Sixteen trials on a minibinder for a peptidase M60 domain protein

What is the target, and how does the starting design sit on it? The target is a Peptidase M60 domain-containing protein from unclassified Proteiniphilum, and the sequence used may be one domain of it. The binder is a 77-residue minibinder of three helices. Every structure here is a prediction, every outcome is computed from such predictions, and nothing has been measured.

Target sequence: MTLYSTTKLGNRSRLSEQGIYAKARETILDKGISYLYFPGQAVSTSQYGGGGNTDVFHRLVPFWQLHLYFTSQGYSDFYPDLMIAMRRQEPLGGGDRSKDYLNMLEFCRLACEVSRTDLTEFFERWGFFYVGEILVNDYGFYRYEVTREDVDSVKRAIAAMSLPKPKTDITLFED
Starting design: DIEEELIEILVVQVLFLFYRSPSASEEPLKDRLDYLADKFVEFFADADDSPEDIEELREYVLEVADRRYERFREVPH

The two are predicted to dock like this:
Amino acid sequence: MTLYSTTKLGNRSRLSEQGIYAKARETILDKGISYLYFPGQAVSTSQYGGGGNTDVFHRLVPFWQLHLYFTSQGYSDFYPDLMIAMRRQEPLGGGDRSKDYLNMLEFCRLACEVSRTDLTEFFERWGFFYVGEILVNDYGFYRYEVTREDVDSVKRAIAAMSLPKPKTDITLFED
Amino acid sequence: DIEEELIEILVVQVLFLFYRSPSASEEPLKDRLDYLADKFVEFFADADDSPEDIEELREYVLEVADRRYERFREVPH
């Protein structure tokens, strides 16, 4: 393995100079659409002819922002701890792919729990708490029907933990 | 190492959002990891990188992704 490629980036992700943050905010956050719908419902590029788009990196932005924020707070183990918490639970939805969104909502709850931070507004801004029908083409066609009850249940579980809010607006974090 | 961090978070994003089904087959995952590697190379390779350097970068991305995938496979389903 060569470390040669890692020195080419230096200390910068290149996301800002490639316009990735701005485009992700424009296409998801500013429009108030579901994170699950845009553009994260796409299947393999081989199926779509390699569209040449940067949707993988648009979808990365909220996850990268959490990384930047918690690292800035001295908490570098956020994702390792979150992955452990997820692995300790059985997946929700009983193997029904149309229910997989329940696991994405649980991700939001566990993110708050492991970080001891109320990320409700952050996830709301990025469209993780969208209520409605979401069409999915992901190695098959199916549909999420996200209910108000599903979302409110998760929001209440987060609120019950009585956690502090982030010190800053994480949706503005960029490197 | 910012490149490794980006790859790890890309893998986390893929694994958490798309492979929570107990019945998910391994073939779609392999396709997603190959796609991730191709997009990483497309995004980060320089114009004067040799084809050999580009292939080494792609192999590195896949190695990192495989390590993170194995952590996911430890979850009971």

In the starting model, the binder's helix 1 lies along a largely nonpolar and aromatic stretch of the target that includes Leu60, Phe63, Trp64, Tyr79 and Phe107. Helix 2 covers Phe57 and its surroundings, with charged residues nearby on both sides. Helix 3 and the chain's tail approach the target near Arg87. Each trial below is made on the template, meaning the best design so far, and is compared with it.

Trial 1: what happens with Glu5Val + Glu42Pro? In the template, Glu5 on helix 1 lies against the target's Trp64 and His67 and hydrogen-bonds to His67. Glu42, on helix 2, has no steady target contact.

Result: the double mutant underperforms the template in silico, so the starting design remains the template. Val5 still touches Trp64 and His67 but has no hydrogen bond, and Pro42 gains no contact. Losing a polar partner for His67 may matter, though a proline within a helix could be equally to blame.

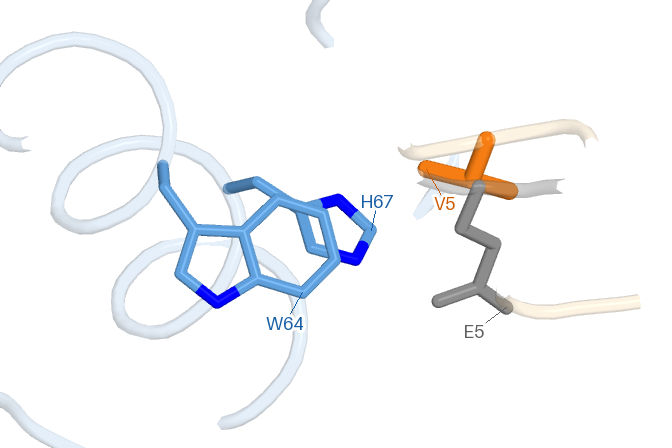
Close-up of Glu5Val with target residues Trp64 and His67; the old side chain is gray, the new one orange and the target blue. In every panel, a dashed line is a polar contact in that particular model; the text follows the consensus of the predictions, so the two can differ.

Trial 2: what does Ile9Val + Ser21Asn do? Ile9, on helix 1, nestles among the target's Leu60, Phe63, Trp64 and Tyr79. Ser21, in the loop after that helix, only grazes Gly95, Arg97 and Asp100.

Result: this pair outperforms the template in silico, and both mutations are carried forward. Val9 keeps all four neighbors and also reaches His67, while Asn21 stays at the fringe. A slightly smaller nonpolar side chain seems to suit this patch, but the two changes cannot be separated.

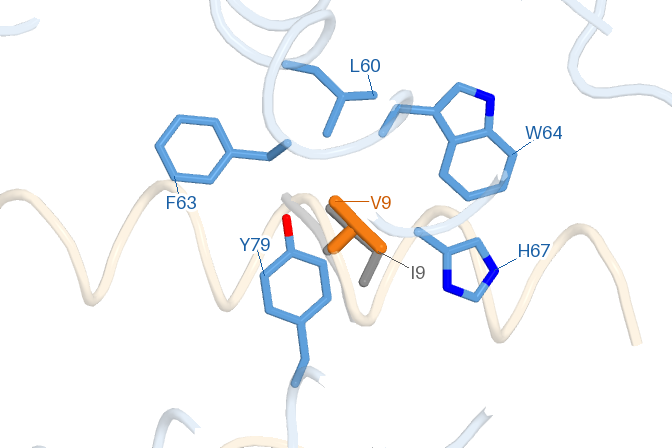
Close-up of Ile9Val with target residues Leu60, Phe63, Trp64, His67 and Tyr79.

Trial 3: how does the design respond to Leu10Trp + Leu15Glu + Leu57Pro + Glu63Gln? On helix 1, Leu10 contacts the target's Phe57 and Leu60, and Leu15 contacts Met83. On helix 3, Leu57 meets Tyr4, while Glu63 has no steady contact.

Result: the combination underperforms in silico, and the template is unchanged. The binder shifts on the target. Trp10 keeps Leu60 but not Phe57, Glu15 adds a salt bridge with Arg87, and Pro57 loses Tyr4. The bulk of tryptophan may fit poorly at position 10, but with four changes the cause stays open.

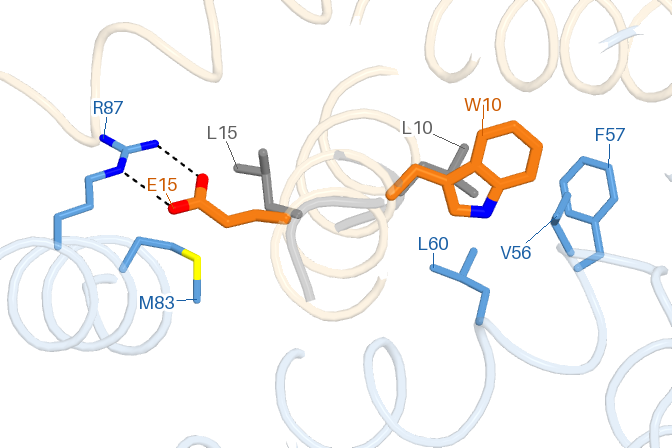
Close-up of Leu10Trp and Leu15Glu with target residues Val56, Phe57, Leu60, Met83 and Arg87.

Trial 4: what follows from Val12Phe + Arg73Glu? Val12, on helix 1, touches the target's Tyr79 and Phe107. Arg73, on helix 3, skims Arg87, a residue of like charge.

Result: the template holds its place, as this pair underperforms it in silico. That is instructive, because contacts increase: Phe12 reaches Phe63, Tyr79, Leu82, Met83, Met86 and Phe107, and Glu73 forms a salt bridge with Arg87. Meanwhile the binder's Phe16 loses Tyr35, Phe63 and Phe128. The larger ring at position 12 may be crowding Phe16.

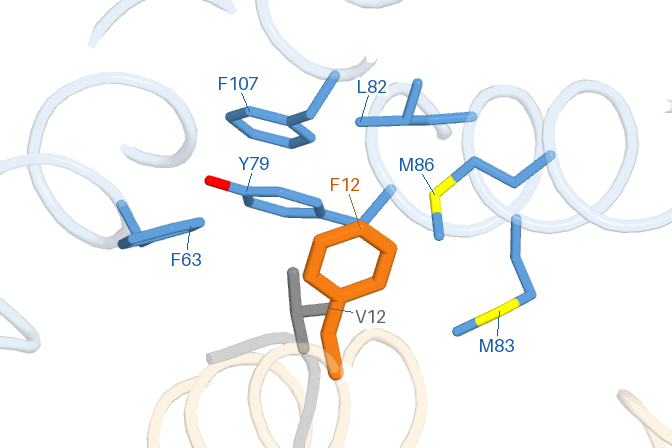
Close-up of Val12Phe with target residues Phe63, Tyr79, Leu82, Met83, Met86 and Phe107.

Trial 5: what is the effect of Gln13Trp + Phe16Val + Arg32Leu + Glu63Trp? On helix 1, Gln13 lies on the target's Arg59 and Phe63, and Phe16 sits among Tyr35, Phe63, Met104, Phe107 and Phe128. Arg32, on helix 2, pairs with Asp138 and covers Tyr139. Glu63 has no steady contact.

Result: the quadruple mutant underperforms by a wide margin in silico and is set aside. Trp13 gains Val56 and a hydrogen bond to Tyr35, but Val16 no longer reaches Tyr35 or Phe128, and Leu32 merely brushes Tyr139. Losing both an aromatic side chain and a charge pair could explain the drop, though no single change is isolated.

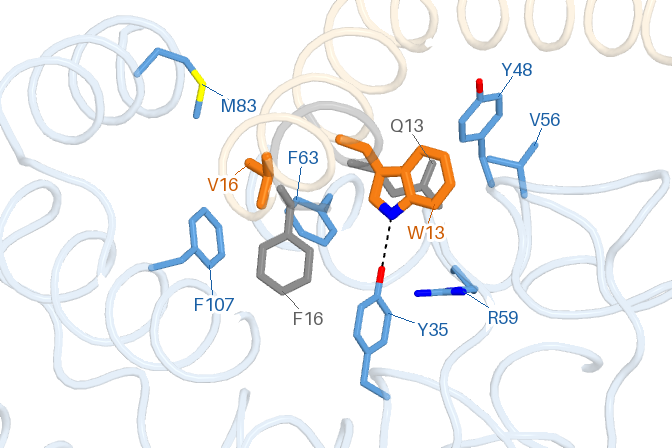
Close-up of Phe16Val and Gln13Trp with target residues Tyr35, Tyr48, Val56, Arg59, Phe63, Met83 and Phe107.

Trial 6: how does Leu6Tyr + Ala45Phe fare? Leu6, on helix 1, rests against the target's Ser13, Leu60 and Trp64. Ala45, in the loop after helix 2, only skims Tyr4.

Result: it underperforms the template by a wide margin in silico, and neither mutation is kept. Tyr6 hydrogen-bonds to Asp175 and to the backbone of Ser13 and Leu15, yet loses Leu60. Phe45 settles on Leu9, while the binder's Ile2 loses Leu9, Asn11 and Arg12. The added bulk may disturb nearby nonpolar packing, at a cost the new hydrogen bonds do not repay.

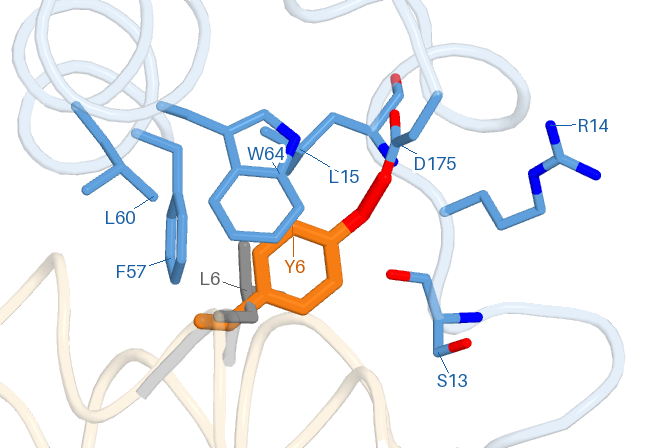
Close-up of Leu6Tyr with target residues Ser13, Arg14, Leu15, Phe57, Leu60, Trp64 and Asp175.

Trial 7: what changes with Pro28Gln + Phe43Lys? Both residues are on helix 2. Pro28 touches the target's Tyr139, and Phe43 spreads over Leu15, Gln18, Ile20, Thr54 and Phe57.

Result: the pair outperforms the template in silico and becomes the new one. Gln28 keeps Tyr139. Lys43 touches fewer residues than Phe43 did, holding Gln18 and Phe57, but it hydrogen-bonds to Gln18 and forms a salt bridge with Asp55. A positive charge beside an acidic residue is a plausible benefit, though Pro28Gln may contribute too.

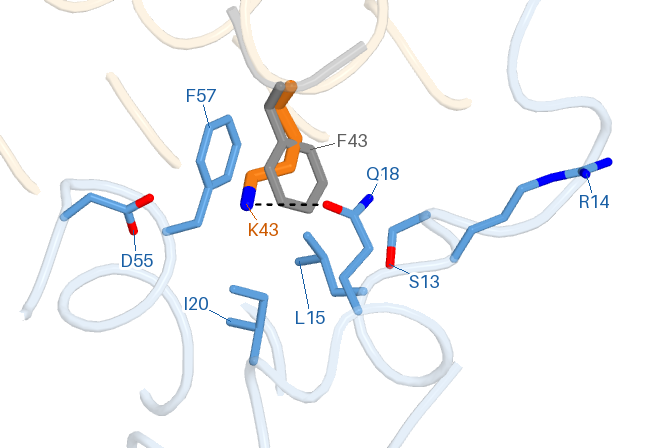
Close-up of Phe43Lys with target residues Ser13, Arg14, Leu15, Gln18, Ile20, Asp55 and Phe57.

Trial 8: what does Leu10Glu + Lys39Tyr bring? Leu10, on helix 1, contacts the target's Phe57 and Leu60. Lys39, on helix 2, lies on Val56.

Result: the template stays, because this pair underperforms it by a wide margin in silico. Glu10 still touches Phe57 and Leu60, and Tyr39 still touches Val56, so the direct contacts alone do not explain the fall. A likely factor is the charge at position 10, which faces nonpolar neighbors without a charged partner.

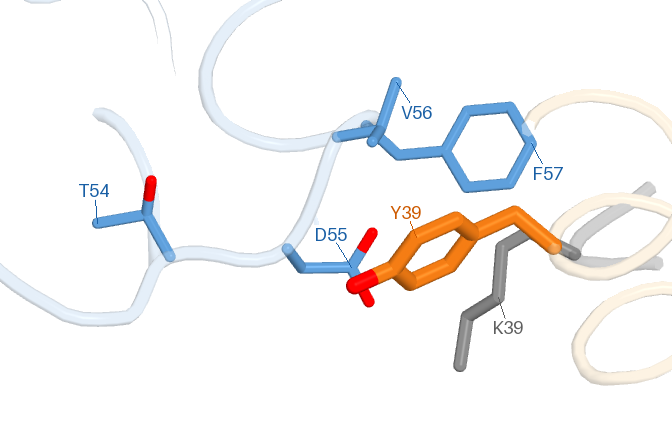
Close-up of Lys39Tyr with target residues Thr54, Asp55, Val56 and Phe57.

Trial 9: what comes of Ile2Phe + Gln13Glu? Near the start of helix 1, Ile2 contacts the target's Leu9, Asn11, Arg12 and Trp64. Farther along, Gln13 lies on Arg59 and Phe63.

Result: the pair underperforms in silico, leaving the template as it was. Phe2 moves to Ser13, Arg14, Trp64 and Asp175, and Glu13 gains a salt bridge with Arg59. Elsewhere, the binder's Asp46 and Asp49 both lose their salt bridges with Lys8. That loss may outweigh the gain at Arg59.

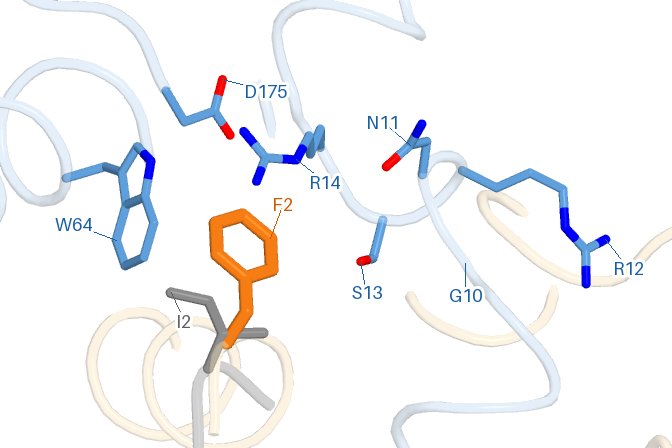
Close-up of Ile2Phe with target residues Gly10, Asn11, Arg12, Ser13, Arg14, Trp64 and Asp175.

Trial 10: how does Leu6Asn + Glu63Phe compare? Leu6, on helix 1, covers the target's Ser13 and Trp64. Glu63, on helix 3, just reaches Met1.

Result: this version underperforms the template in silico and is dropped. Asn6 keeps only Trp64, and Phe63 has no steady contact. The binder's Ile2 and Glu3 gain backbone hydrogen bonds near Gly10 and Asn11, without rescuing the result. A polar side chain probably suits the nonpolar surroundings of position 6 less well than leucine.

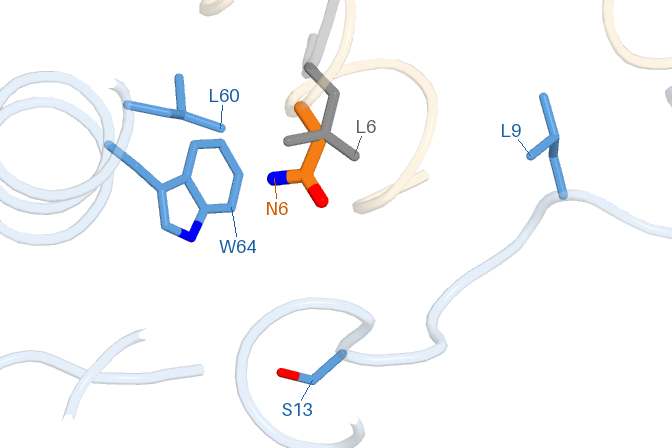
Close-up of Leu6Asn with target residues Leu9, Ser13, Leu60 and Trp64.

Trial 11: what difference does Lys39Arg + Glu56Ala make? Lys39, on helix 2, lies on the target's Val56. Glu56, on helix 3, touches Tyr4.

Result: essentially none; the pair performs on a par with the template in silico, and neither mutation is carried forward. Arg39 keeps Val56, while Ala56 loses Tyr4. Lysine and arginine share a positive charge, which may be why the swap at position 39 is tolerated.

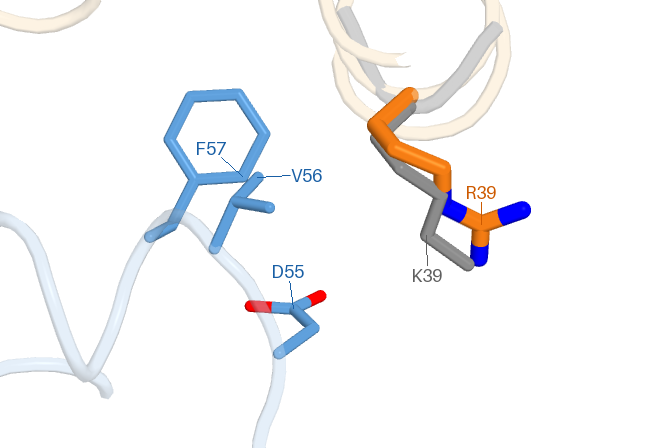
Close-up of Lys39Arg with target residues Asp55, Val56 and Phe57.

Trial 12: what does Phe40Leu + Asp46Lys do? Phe40, on helix 2, only just meets the target's Phe57. Asp46, in the following loop, forms a salt bridge with Lys8.

Result: it underperforms in silico, and the template is retained. Leu40 makes a firmer contact with Phe57. Lys46 loses the salt bridge and instead hydrogen-bonds to the backbone of Thr7. Putting a positive charge near Lys8 is the likeliest problem, though Phe40Leu is not cleared.

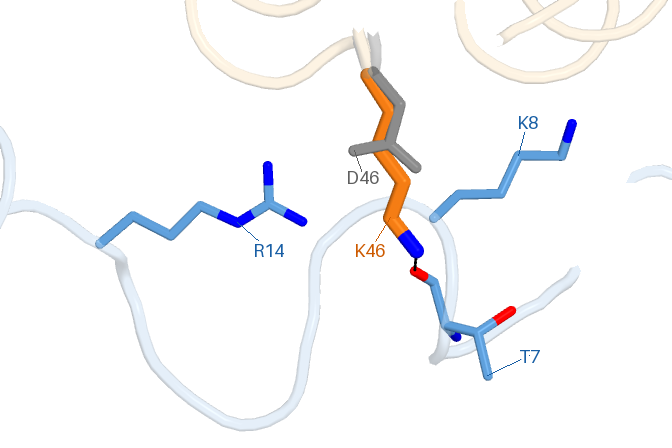
Close-up of Asp46Lys with target residues Thr7, Lys8 and Arg14.

Trial 13: what is the outcome of Glu8Phe + Glu74Gln + Val75Asp + Pro76Trp? Glu8, on helix 1, skims the target's Pro80. At the end of helix 3, Glu74 makes a backbone hydrogen bond to Arg87. In the tail, Val75 brushes Arg87 and Pro76 touches Arg88.

Result: the set underperforms the template in silico and is not adopted. Phe8 covers Tyr79 and Pro80, Asp75 forms a salt bridge with Arg87, and Trp76 moves onto Arg87. Gln74, however, has no steady contact. These local gains do not explain the poorer result, and no one mutation can be singled out.

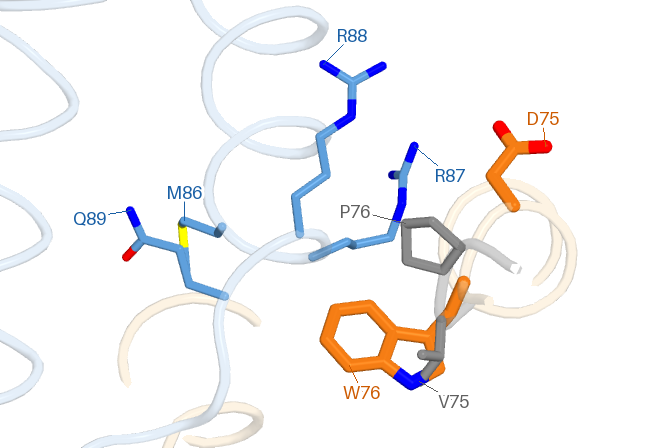
Close-up of Pro76Trp and Val75Asp with target residues Met86, Arg87, Arg88 and Gln89.

Trial 14: what happens with Gln13Leu + Phe40Tyr? Gln13, on helix 1, lies on the target's Arg59 and Phe63. Phe40, on helix 2, has only a glancing contact with Phe57.

Result: the pair outperforms the template in silico, so both mutations are kept. The binder shifts. Leu13 now meets Phe38, Pro39, Phe63 and Phe107, while Tyr40 contacts Phe57 and Arg14 and hydrogen-bonds to Arg14. The binder's Glu3 also gains a salt bridge with Arg14. A nonpolar side chain at position 13 matches its mostly nonpolar new neighbors, but credit may be shared with Tyr40.

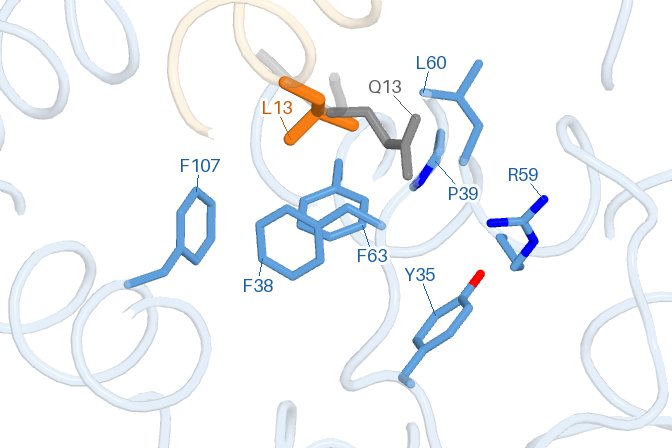
Close-up of Gln13Leu with target residues Tyr35, Phe38, Pro39, Arg59, Leu60, Phe63 and Phe107.

Trial 15: how does Leu17Glu + Tyr19Phe + Asp31Glu + Val75Leu perform? On helix 1, Leu17 touches the target's Phe38, Gly40 and Gln41, and Tyr19 touches Met86 and Arg87. Asp31, on helix 2, contacts and hydrogen-bonds to Tyr139. Val75, in the tail, lies on Ile84 and Arg87.

Result: the quadruple mutant outperforms the template in silico and replaces it, with all four mutations carried forward. The binder shifts again. Glu17 forms a salt bridge with Arg59, Phe19 meets Met86, Gln89, Asn103 and Phe107, and Leu75 reaches Pro80 and Ile84. Glu31 loses Tyr139. The new charge pair and added nonpolar contact may both help, but their shares are unknown.

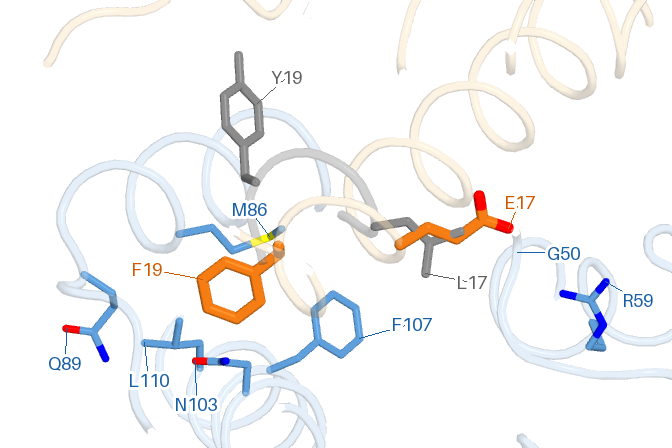
Close-up of Tyr19Phe and Leu17Glu, the old binder laid onto the new pose, with target residues Gly50, Arg59, Met86, Gln89, Asn103, Phe107 and Leu110.

Trial 16: what does Glu3Thr + Pro22Lys do? Glu3, on helix 1, contacts the target's Arg14 and forms a salt bridge with it. Pro22, in the loop after that helix, touches Pro91.

Result: the pair underperforms in silico, and the template stands. Thr3 turns to Leu9 and has no charge to offer Arg14, while Lys22 keeps Pro91. The lost salt bridge is a reasonable explanation, though Pro22Lys could also contribute.

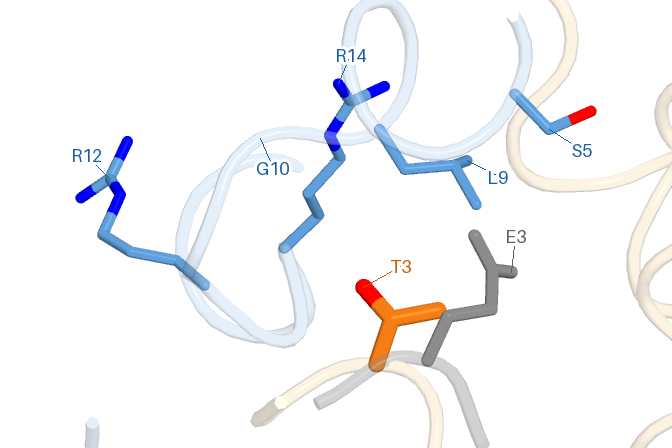
Close-up of Glu3Thr with target residues Ser5, Leu9, Gly10, Arg12 and Arg14.

Which design is best overall? It is the template set in trial 15, which carries Ile9Val, Gln13Leu, Leu17Glu, Tyr19Phe, Ser21Asn, Pro28Gln, Asp31Glu, Phe40Tyr, Phe43Lys and Val75Leu. It outperforms the starting design by a wide margin in silico, and its predicted interface is confident.

Final design: DIEEELIEVLVVLVLFEFFRNPSASEEQLKERLDYLADKYVEKFADADDSPEDIEELREYVLEVADRRYERFRELPH

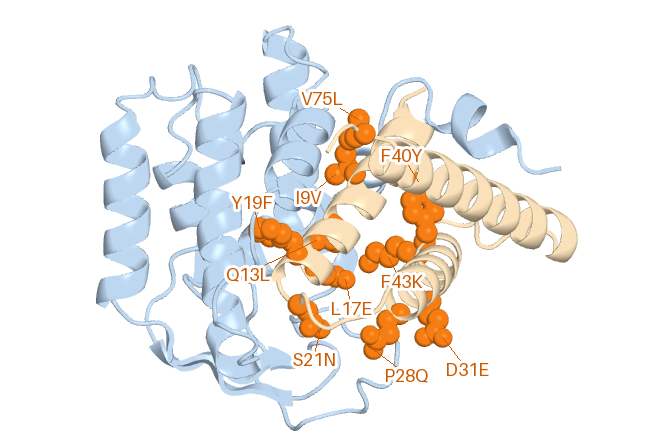
The whole final complex, with the target in pale blue, the binder in pale orange, and the side chains that differ from the start as orange spheres.

What does this target want from a binder? The predictions favor a helix 1 with a nonpolar face: leucine at positions 6, 10 and 13, valine at 9 and 12, and phenylalanine at 16, set against the target's Leu60, Phe63, Trp64, Tyr79 and Phe107. Size matters as well as polarity. Both replacements tried at position 6 and both at position 10 sit in designs that fared worse, as does the larger side chain at 12.

Around that face, the predictions favor charges that answer the target's own: Glu3 for Arg14, Glu17 for Arg59, Lys43 for Asp55 and Asp46 for Lys8. Glu5 offers His67 a polar partner. At position 75, leucine appears in a better design and aspartate in a worse one, even though aspartate gains a salt bridge, so a charge pair alone is no guarantee.

What is best avoided? The predictions speak against a charge at position 10, a positive charge facing Lys8, and extra bulk that disturbs neighboring contacts. More contacts do not always mean a better design. Because every trial combines mutations, these lessons are leads to test one change at a time, and whether any of these designs really binds remains unknown.